An aspartate, flanked by hydrophobic residues in a loop, is the most distinctive feature of this site on an XRE family transcriptional regulator from Bacteroidota. The binder is a nanobody of 125 residues, numbered sequentially along its chain rather than by an antibody scheme. All structures and binding effects described here are computed, and only experiments could confirm them.

Target sequence: MESPSHLRHIGAMVKQAREYRGLSQEKLAENAALRRATIVDIELGKTNFEINTLVRIASALNFYLDVNLTPAD

Starting nanobody: QVQLVESGGGSVQAGGSLRLSCAASGRSVSSYAMAWFRQAPGKERENVAVIFRSGGRTYYAESVKGRFTISRDNAKNTVYLQMNSLKPEDTAVYYCAASSSILIPPDVPEFYNYWGQGTQVTVSS

A model of the two together, with the target as the first chain:
Amino acid sequence: MESPSHLRHIGAMVKQAREYRGLSQEKLAENAALRRATIVDIELGKTNFEINTLVRIASALNFYLDVNLTPAD
Amino acid sequence: QVQLVESGGGSVQAGGSLRLSCAASGRSVSSYAMAWFRQAPGKERENVAVIFRSGGRTYYAESVKGRFTISRDNAKNTVYLQMNSLKPEDTAVYYCAASSSILIPPDVPEFYNYWGQGTQVTVSS
């Protein structure tokens, strides 16, 4: 099943951030109070997730979450 | 891809001011977190300031807080660094950088995708 490109992109960013901090997927999940399978699926772009999940991940990684809506026109 | 060109560097006496400009082309600066980094000879490149995409939110290195101000002018597609109360320790090549990531550790160069070629700032005693 093909994952949407936005989910793959966000997943890659989470993986990059986790690897920068030197954390395993299990350790990140523990720090974010999530299941390891959730981190695995997010990094692979396999699942939708709530924005609060991304906030918890960013906090657990000590990263800033910088999201903006730009007018299409 | 966005291209970044810095200008406004030069020599100034301690206590003076300079304003650096980072002109962007190819893409709008509003699409990126924009940052200034600096590097003195023999030292690691270090973050100076970041202006995030949303809300004009900013981040400053402790060594420049209260003296430097980062700002963005979307109409000119340009980011500025106003540097006041300059010290000899501020002497460095200053680089403009941009990140498309929504997860940013502001002080880490590897999270910035695009870089200018730098402009020299020299602060003499």

The aspartate is the target's D66, in a loop running from N62 to N68. The nanobody's CDR2 and CDR3 both meet this loop, and CDR3 also reaches a target helix bearing M13 and Y20. Every mutation is in the nanobody, and each mutant is compared with the reference, the best design so far, which at first is the starting sequence.

The first mutant is R53Y, in CDR2. R53 forms a salt bridge with the target's D66, hydrogen bonds to it and lies against N68. The mutation is predicted to be strongly deleterious. No reliable binding pose emerges, so the tyrosine's contacts are unknown, but a neutral ring cannot replace arginine's charge pairing, which probably explains the loss.

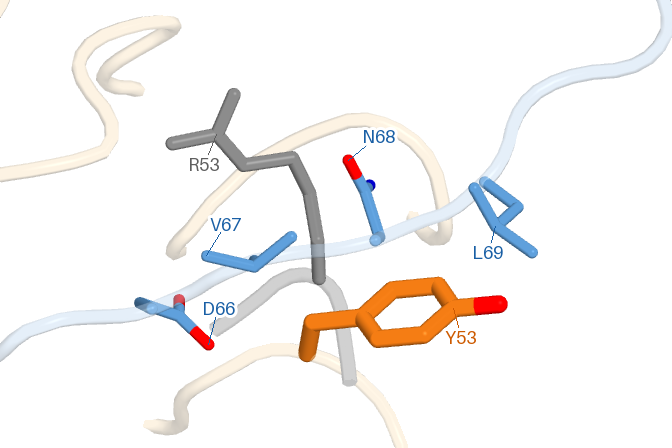
R53Y beside target residues D66 to L69, with the old side chain gray, the new one orange and the target's residues blue. Here and below, any dashes link polar atoms that lie close in one sampled model; the description keeps to bonds found in a majority of the models.

F52L/V108D alters both binding loops. F52 in CDR2 rests on the target's Y64 and D66, and V108 in CDR3 rests on Y20. Predicted binding is stronger, and this mutant becomes the reference. L52 keeps the same partners, while D108 adds a hydrogen bond to Y20. CDR3 also resettles, gaining contacts with the target's N62, Y64 and Y20 and giving up others at Q16, A17 and L65. A carboxylate suits a tyrosine hydroxyl, although the paired mutations cannot be credited separately.

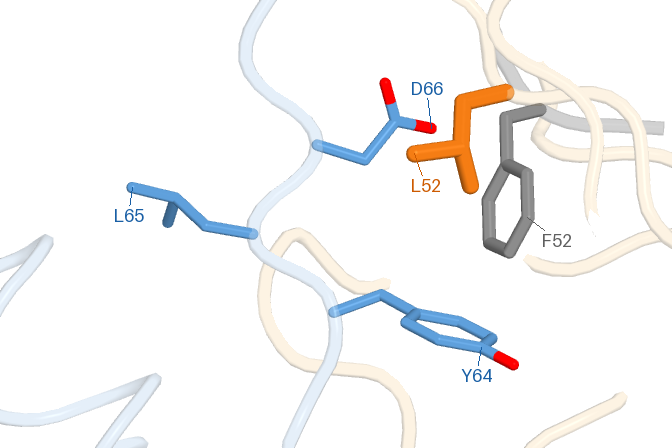
F52L with target residues Y64, L65 and D66.

L103F/F111L exchanges aliphatic and aromatic side chains in CDR3. L103 sits among the target's M13, F63 and L65, and F111 lies against Y20 and F63. The exchange is expected to hurt. F103 reaches further, to the target's V14, A17 and A58, and L111 adds Q16, but the nanobody's P105 leaves Y20. Touching more residues need not mean fitting better: the larger ring may displace the loop, or leucine may cover the target's aromatics less well.

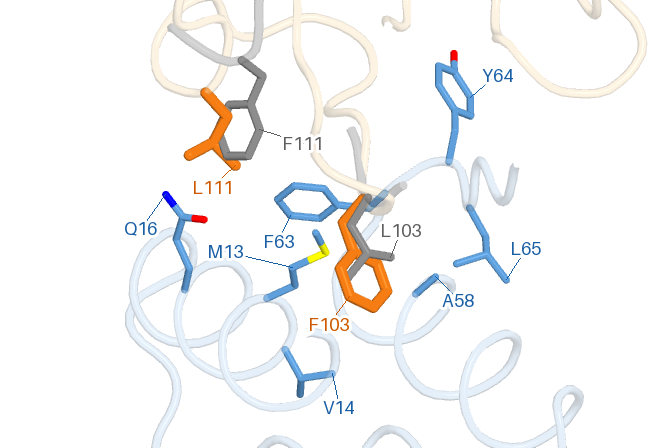
L103F and F111L with target residues including M13, V14, Q16, A58, F63 and L65.

In L52F/S54N, both mutations fall in CDR2. L52 touches the target's Y64 and D66, while S54 hydrogen bonds to D66 through backbone and side chain. This mutant is expected to be a weaker binder. F52 has the same partners as leucine, but N54 retains only the backbone bond, and CDR3 loses some packing on the target's Y64 and N62. Either the missing serine hydroxyl or the bulkier ring could be responsible.

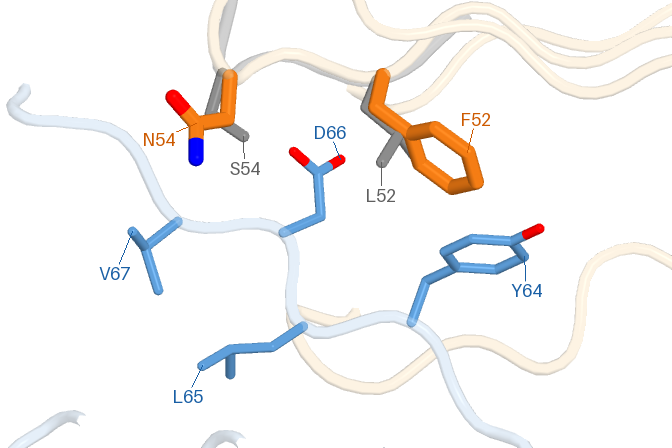
L52F and S54N with target residues Y64 to V67.

Y59E replaces a CDR2 tyrosine that leans on the target's Y64. The change is predicted to be neutral, and the reference stays. Glutamate still touches Y64, suggesting that this contact does not require an aromatic ring.

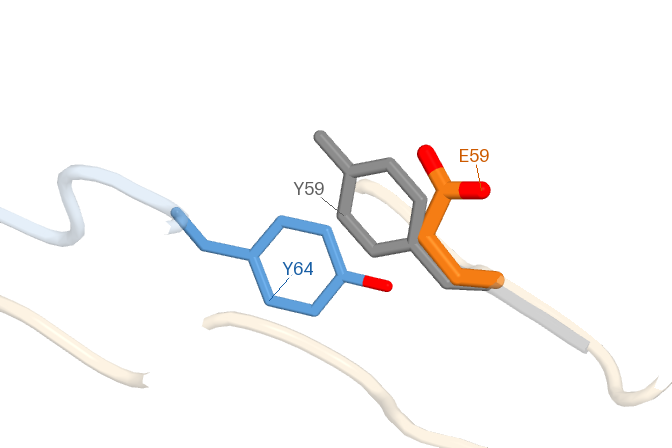
Y59E with the target's Y64.

I102L/N113D lies within CDR3. I102 contacts the target's M13 and D66, pairing with D66 through a backbone hydrogen bond, whereas N113 has no lasting contact. The pair is predicted to be beneficial and is carried forward in the new reference. L102 preserves the backbone bond and the M13 contact, and now meets the target's L65 and V67. Leucine branches further from the backbone than isoleucine and may fit this hydrophobic patch better. D113 remains out of contact, though an indirect contribution is possible.

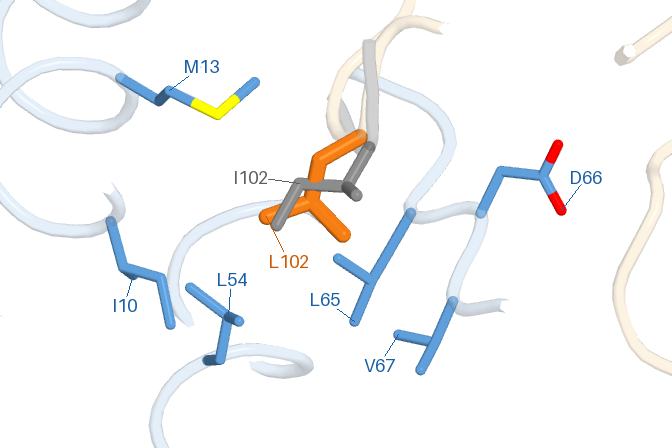
I102L with target residues I10, M13, L54 and L65 to V67.

Next comes S101A/I104L, also in CDR3. S101 only grazes the target's D66, while I104 rests on Y64 and shares a backbone hydrogen bond with it. Predicted binding is essentially unchanged, so neither mutation is kept. Both new residues reproduce the old contacts, as is reasonable for conservative changes where the hydrogen bond belongs to the main chain.

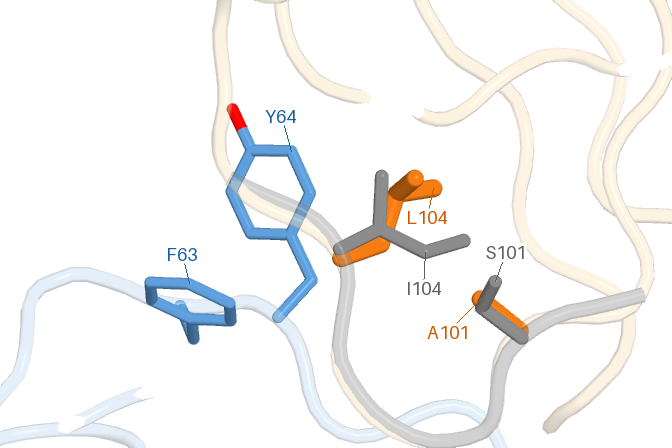
I104L and S101A with target residues F63 and Y64.

S30R/L52I combines a CDR1 residue that just brushes the target's N68 with the leucine on Y64 and D66. Here predicted binding is much weaker. R30 finds no stable partner, and although I52 keeps leucine's contacts, the nanobody's S54 loses its side-chain hydrogen bond to D66. Branching close to the backbone at position 52 may disturb CDR2, but the arginine's share is unknown.

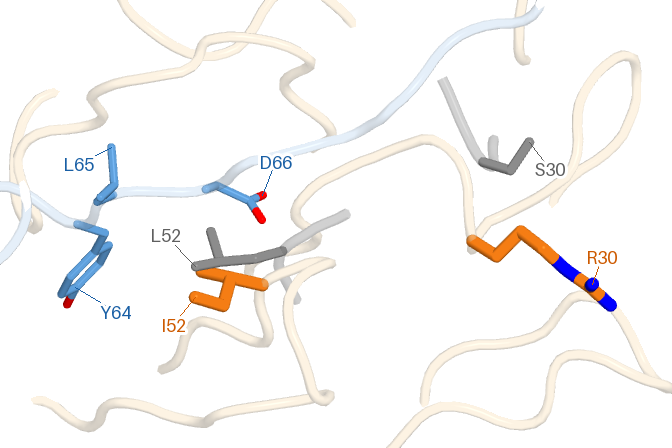
L52I and S30R with target residues Y64, L65 and D66.

S54D/P105K changes the serine bonded to the target's D66 and a CDR3 proline seated against Y20 and F63. The combination is expected to hurt greatly. Both new side chains make only glancing contact, the hydrogen bonds from position 54 disappear, and CDR3 loses packing on the target's L65 and N62. An aspartate would be expected to repel D66, and a flexible, charged lysine is a poor substitute for proline on an aromatic surface. Both effects may contribute.

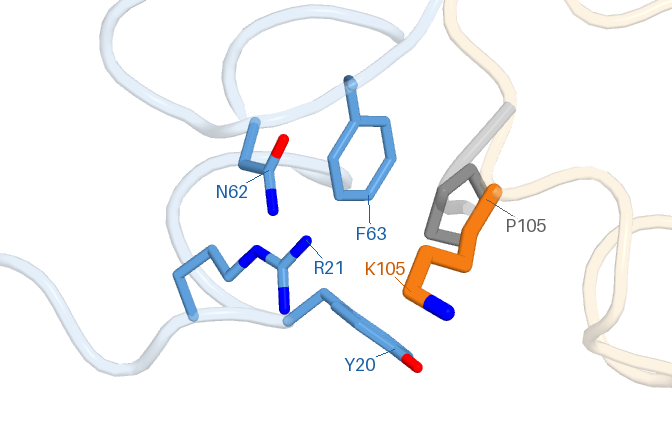
P105K with target residues Y20, R21, N62 and F63.

P106V/D108I acts further along CDR3, where P106 touches the target's N62 and Y64 and D108 hydrogen bonds to Y20. The mutant is predicted to be a weaker binder. V106 keeps only Y64, and I108 lies against Y20 and F63 without the hydrogen bond. A new salt bridge between the nanobody's D107 and the target's R21 apparently fails to offset the lost bond, the loss of proline's rigidity, or both.

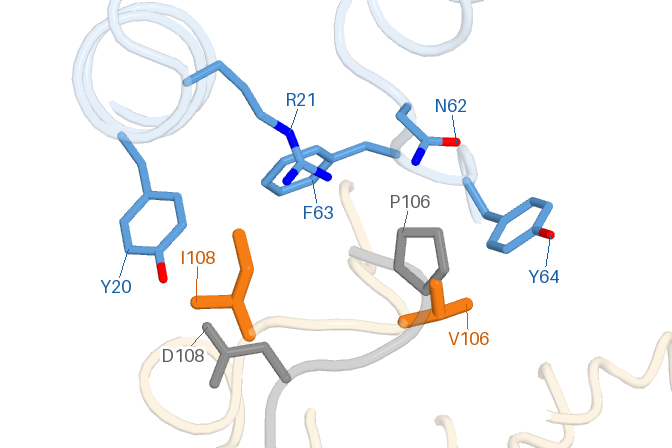
D108I and P106V with target residues Y20, R21 and N62 to Y64.

R53Y/Y59V replaces the arginine paired with the target's D66 and the tyrosine on Y64. The result is predicted to be strongly deleterious. Y53 keeps a backbone hydrogen bond to D66 and touches V67 and N68, but the salt bridge is gone, as is a bond from the nanobody's R57 to the target's L65 backbone. V59 still meets Y64. Given the earlier result for R53Y alone, losing the arginine could suffice to explain this one.

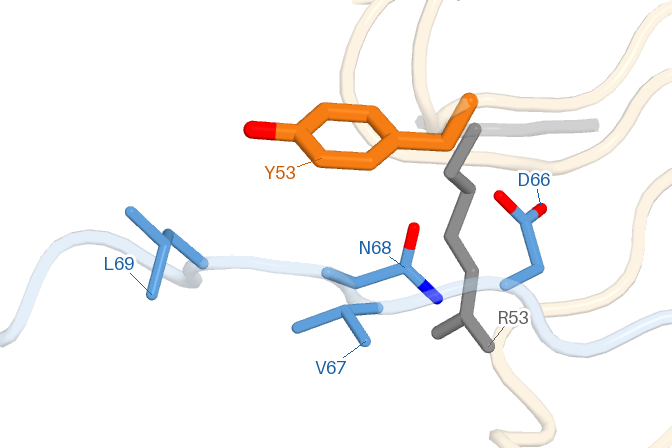
R53Y with target residues D66 to L69.

R53Y/F111L removes the same D66 partner together with the phenylalanine on the target's Y20 and F63. Predicted binding falls sharply. No dependable pose is found, leaving no new contacts to interpret. The outcome again fits a need for arginine at 53 and says little about position 111.

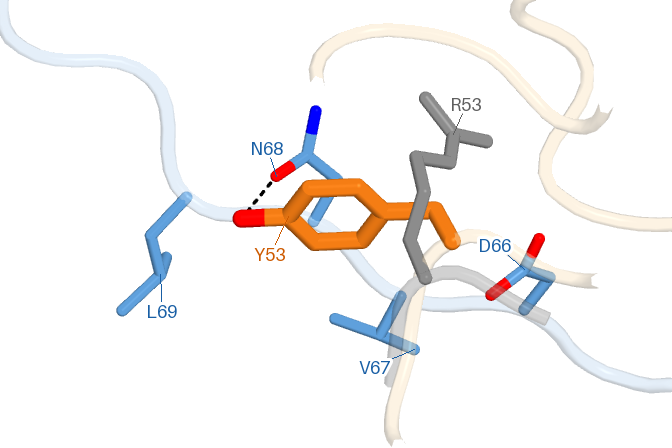
R53Y shown against the target's D66, V67, N68 and L69.

L52F/P106G approaches the target's Y64 from both loops: L52 touches Y64 and D66, and P106 touches Y64 and N62. This mutant is expected to be a far weaker binder. F52 retains its partners, but G106 scarcely reaches Y64, and the nanobody's Y59 and L102 lose contact with Y64 and L65, respectively. Glycine removes both a packing surface and a backbone constraint, which may loosen CDR3, though the phenylalanine could add to the loss.

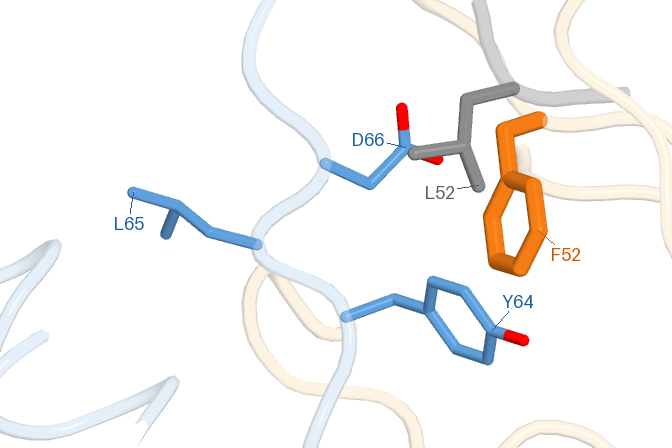
L52F beside the target's Y64, L65 and D66.

Y59V/F111I puts branched aliphatic side chains in place of the tyrosine on the target's Y64 and the phenylalanine on Y20 and F63. A large loss of binding is predicted. V59 stays on Y64, but I111 has no persistent contact, and the nanobody's P105 separates from Y20. Since position 59 tolerates glutamate, the missing ring at 111 is the likelier cause, although valine is never tested alone.

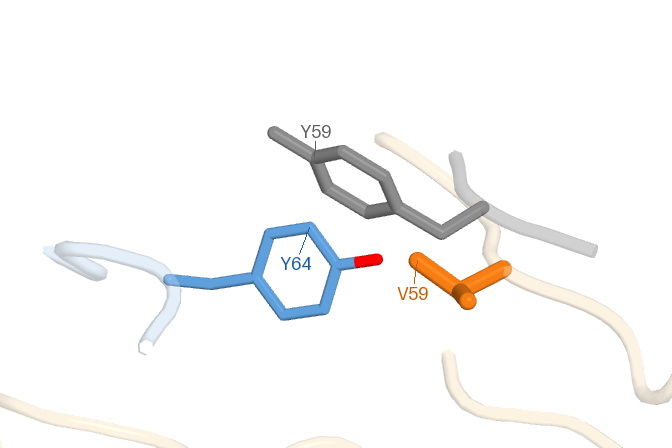
Y59V with the target's Y64.

S101R lengthens the CDR3 residue that lightly touches the target's D66. The mutation is expected to help, and the mutant becomes the reference. Arginine also makes only marginal contact with D66, so the contacts do not explain the gain. Longer-range attraction to the aspartate is one possibility.

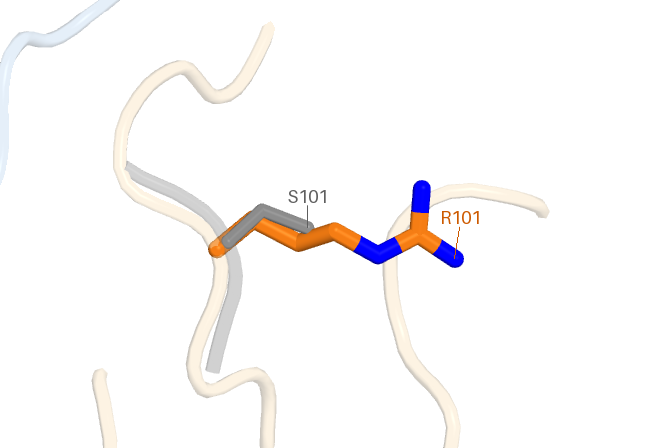
S101R, with no target residue near enough to be drawn.

D108L replaces the aspartate that touches and hydrogen bonds to the target's Y20. Predicted binding is far weaker. L108 contacts Y20, R21 and F63, and the nanobody's D107 and E110 form polar links to R21 and Y20, respectively. However, the bond from position 108 is lost, P105 leaves Y20, and the nanobody's V50 leaves Y64. This single mutation suggests that aspartate helps hold CDR3 in register, consistent with the less favorable designs carrying valine or isoleucine here.

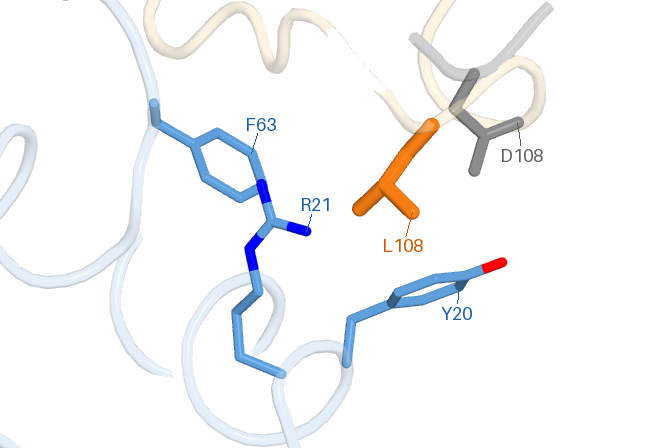
D108L with target residues Y20, R21 and F63.

The best design overall carries F52L, S101R, I102L, V108D and N113D. Its modelled interface is confident, and its predicted binding is much stronger than that of the starting nanobody.

Final nanobody: QVQLVESGGGSVQAGGSLRLSCAASGRSVSSYAMAWFRQAPGKERENVAVILRSGGRTYYAESVKGRFTISRDNAKNTVYLQMNSLKPEDTAVYYCAASSRLLIPPDDPEFYDYWGQGTQVTVSS

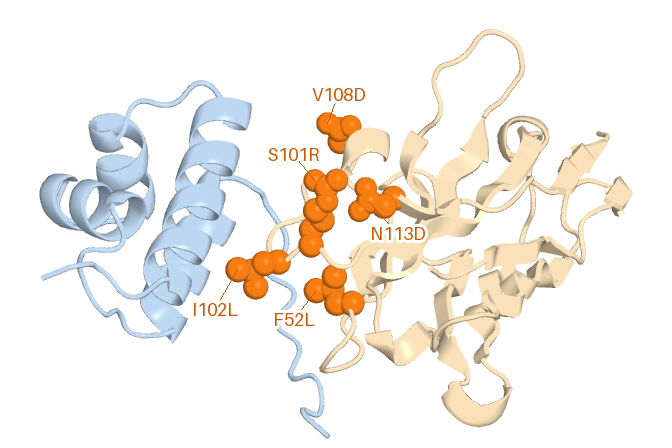
The whole final complex, with the target pale blue, the nanobody pale orange and side chains that differ from the start as orange spheres.

The predictions favor a binder that grips the target's loop with both polar and hydrophobic contacts. The target's D66 wants arginine at nanobody position 53, with serine preferred at 54, while the backbones of 102 and 104 pair with D66 and Y64. Leucines at 102 and 103 suit the patch around the target's M13 and L65, and leucine at 52 accompanies the best results beside Y64. The target's aromatic surface of Y20, F63 and Y64 is best served by prolines at 105 and 106, phenylalanine at 111 and a hydrogen-bonding aspartate at 108. Arginine is favored at 101 for reasons that remain unclear, and positions 59 and 104 allow some variation.

The clearest changes to avoid are tyrosine at 53 and leucine at 108, each strongly deleterious by itself in the predictions. Evidence from paired mutations also argues against an acid at 54, extra bulk at 103, and removal of the prolines or the ring at 111. On this target, added hydrophobic contact is not predicted to make up for losing a well-placed polar interaction.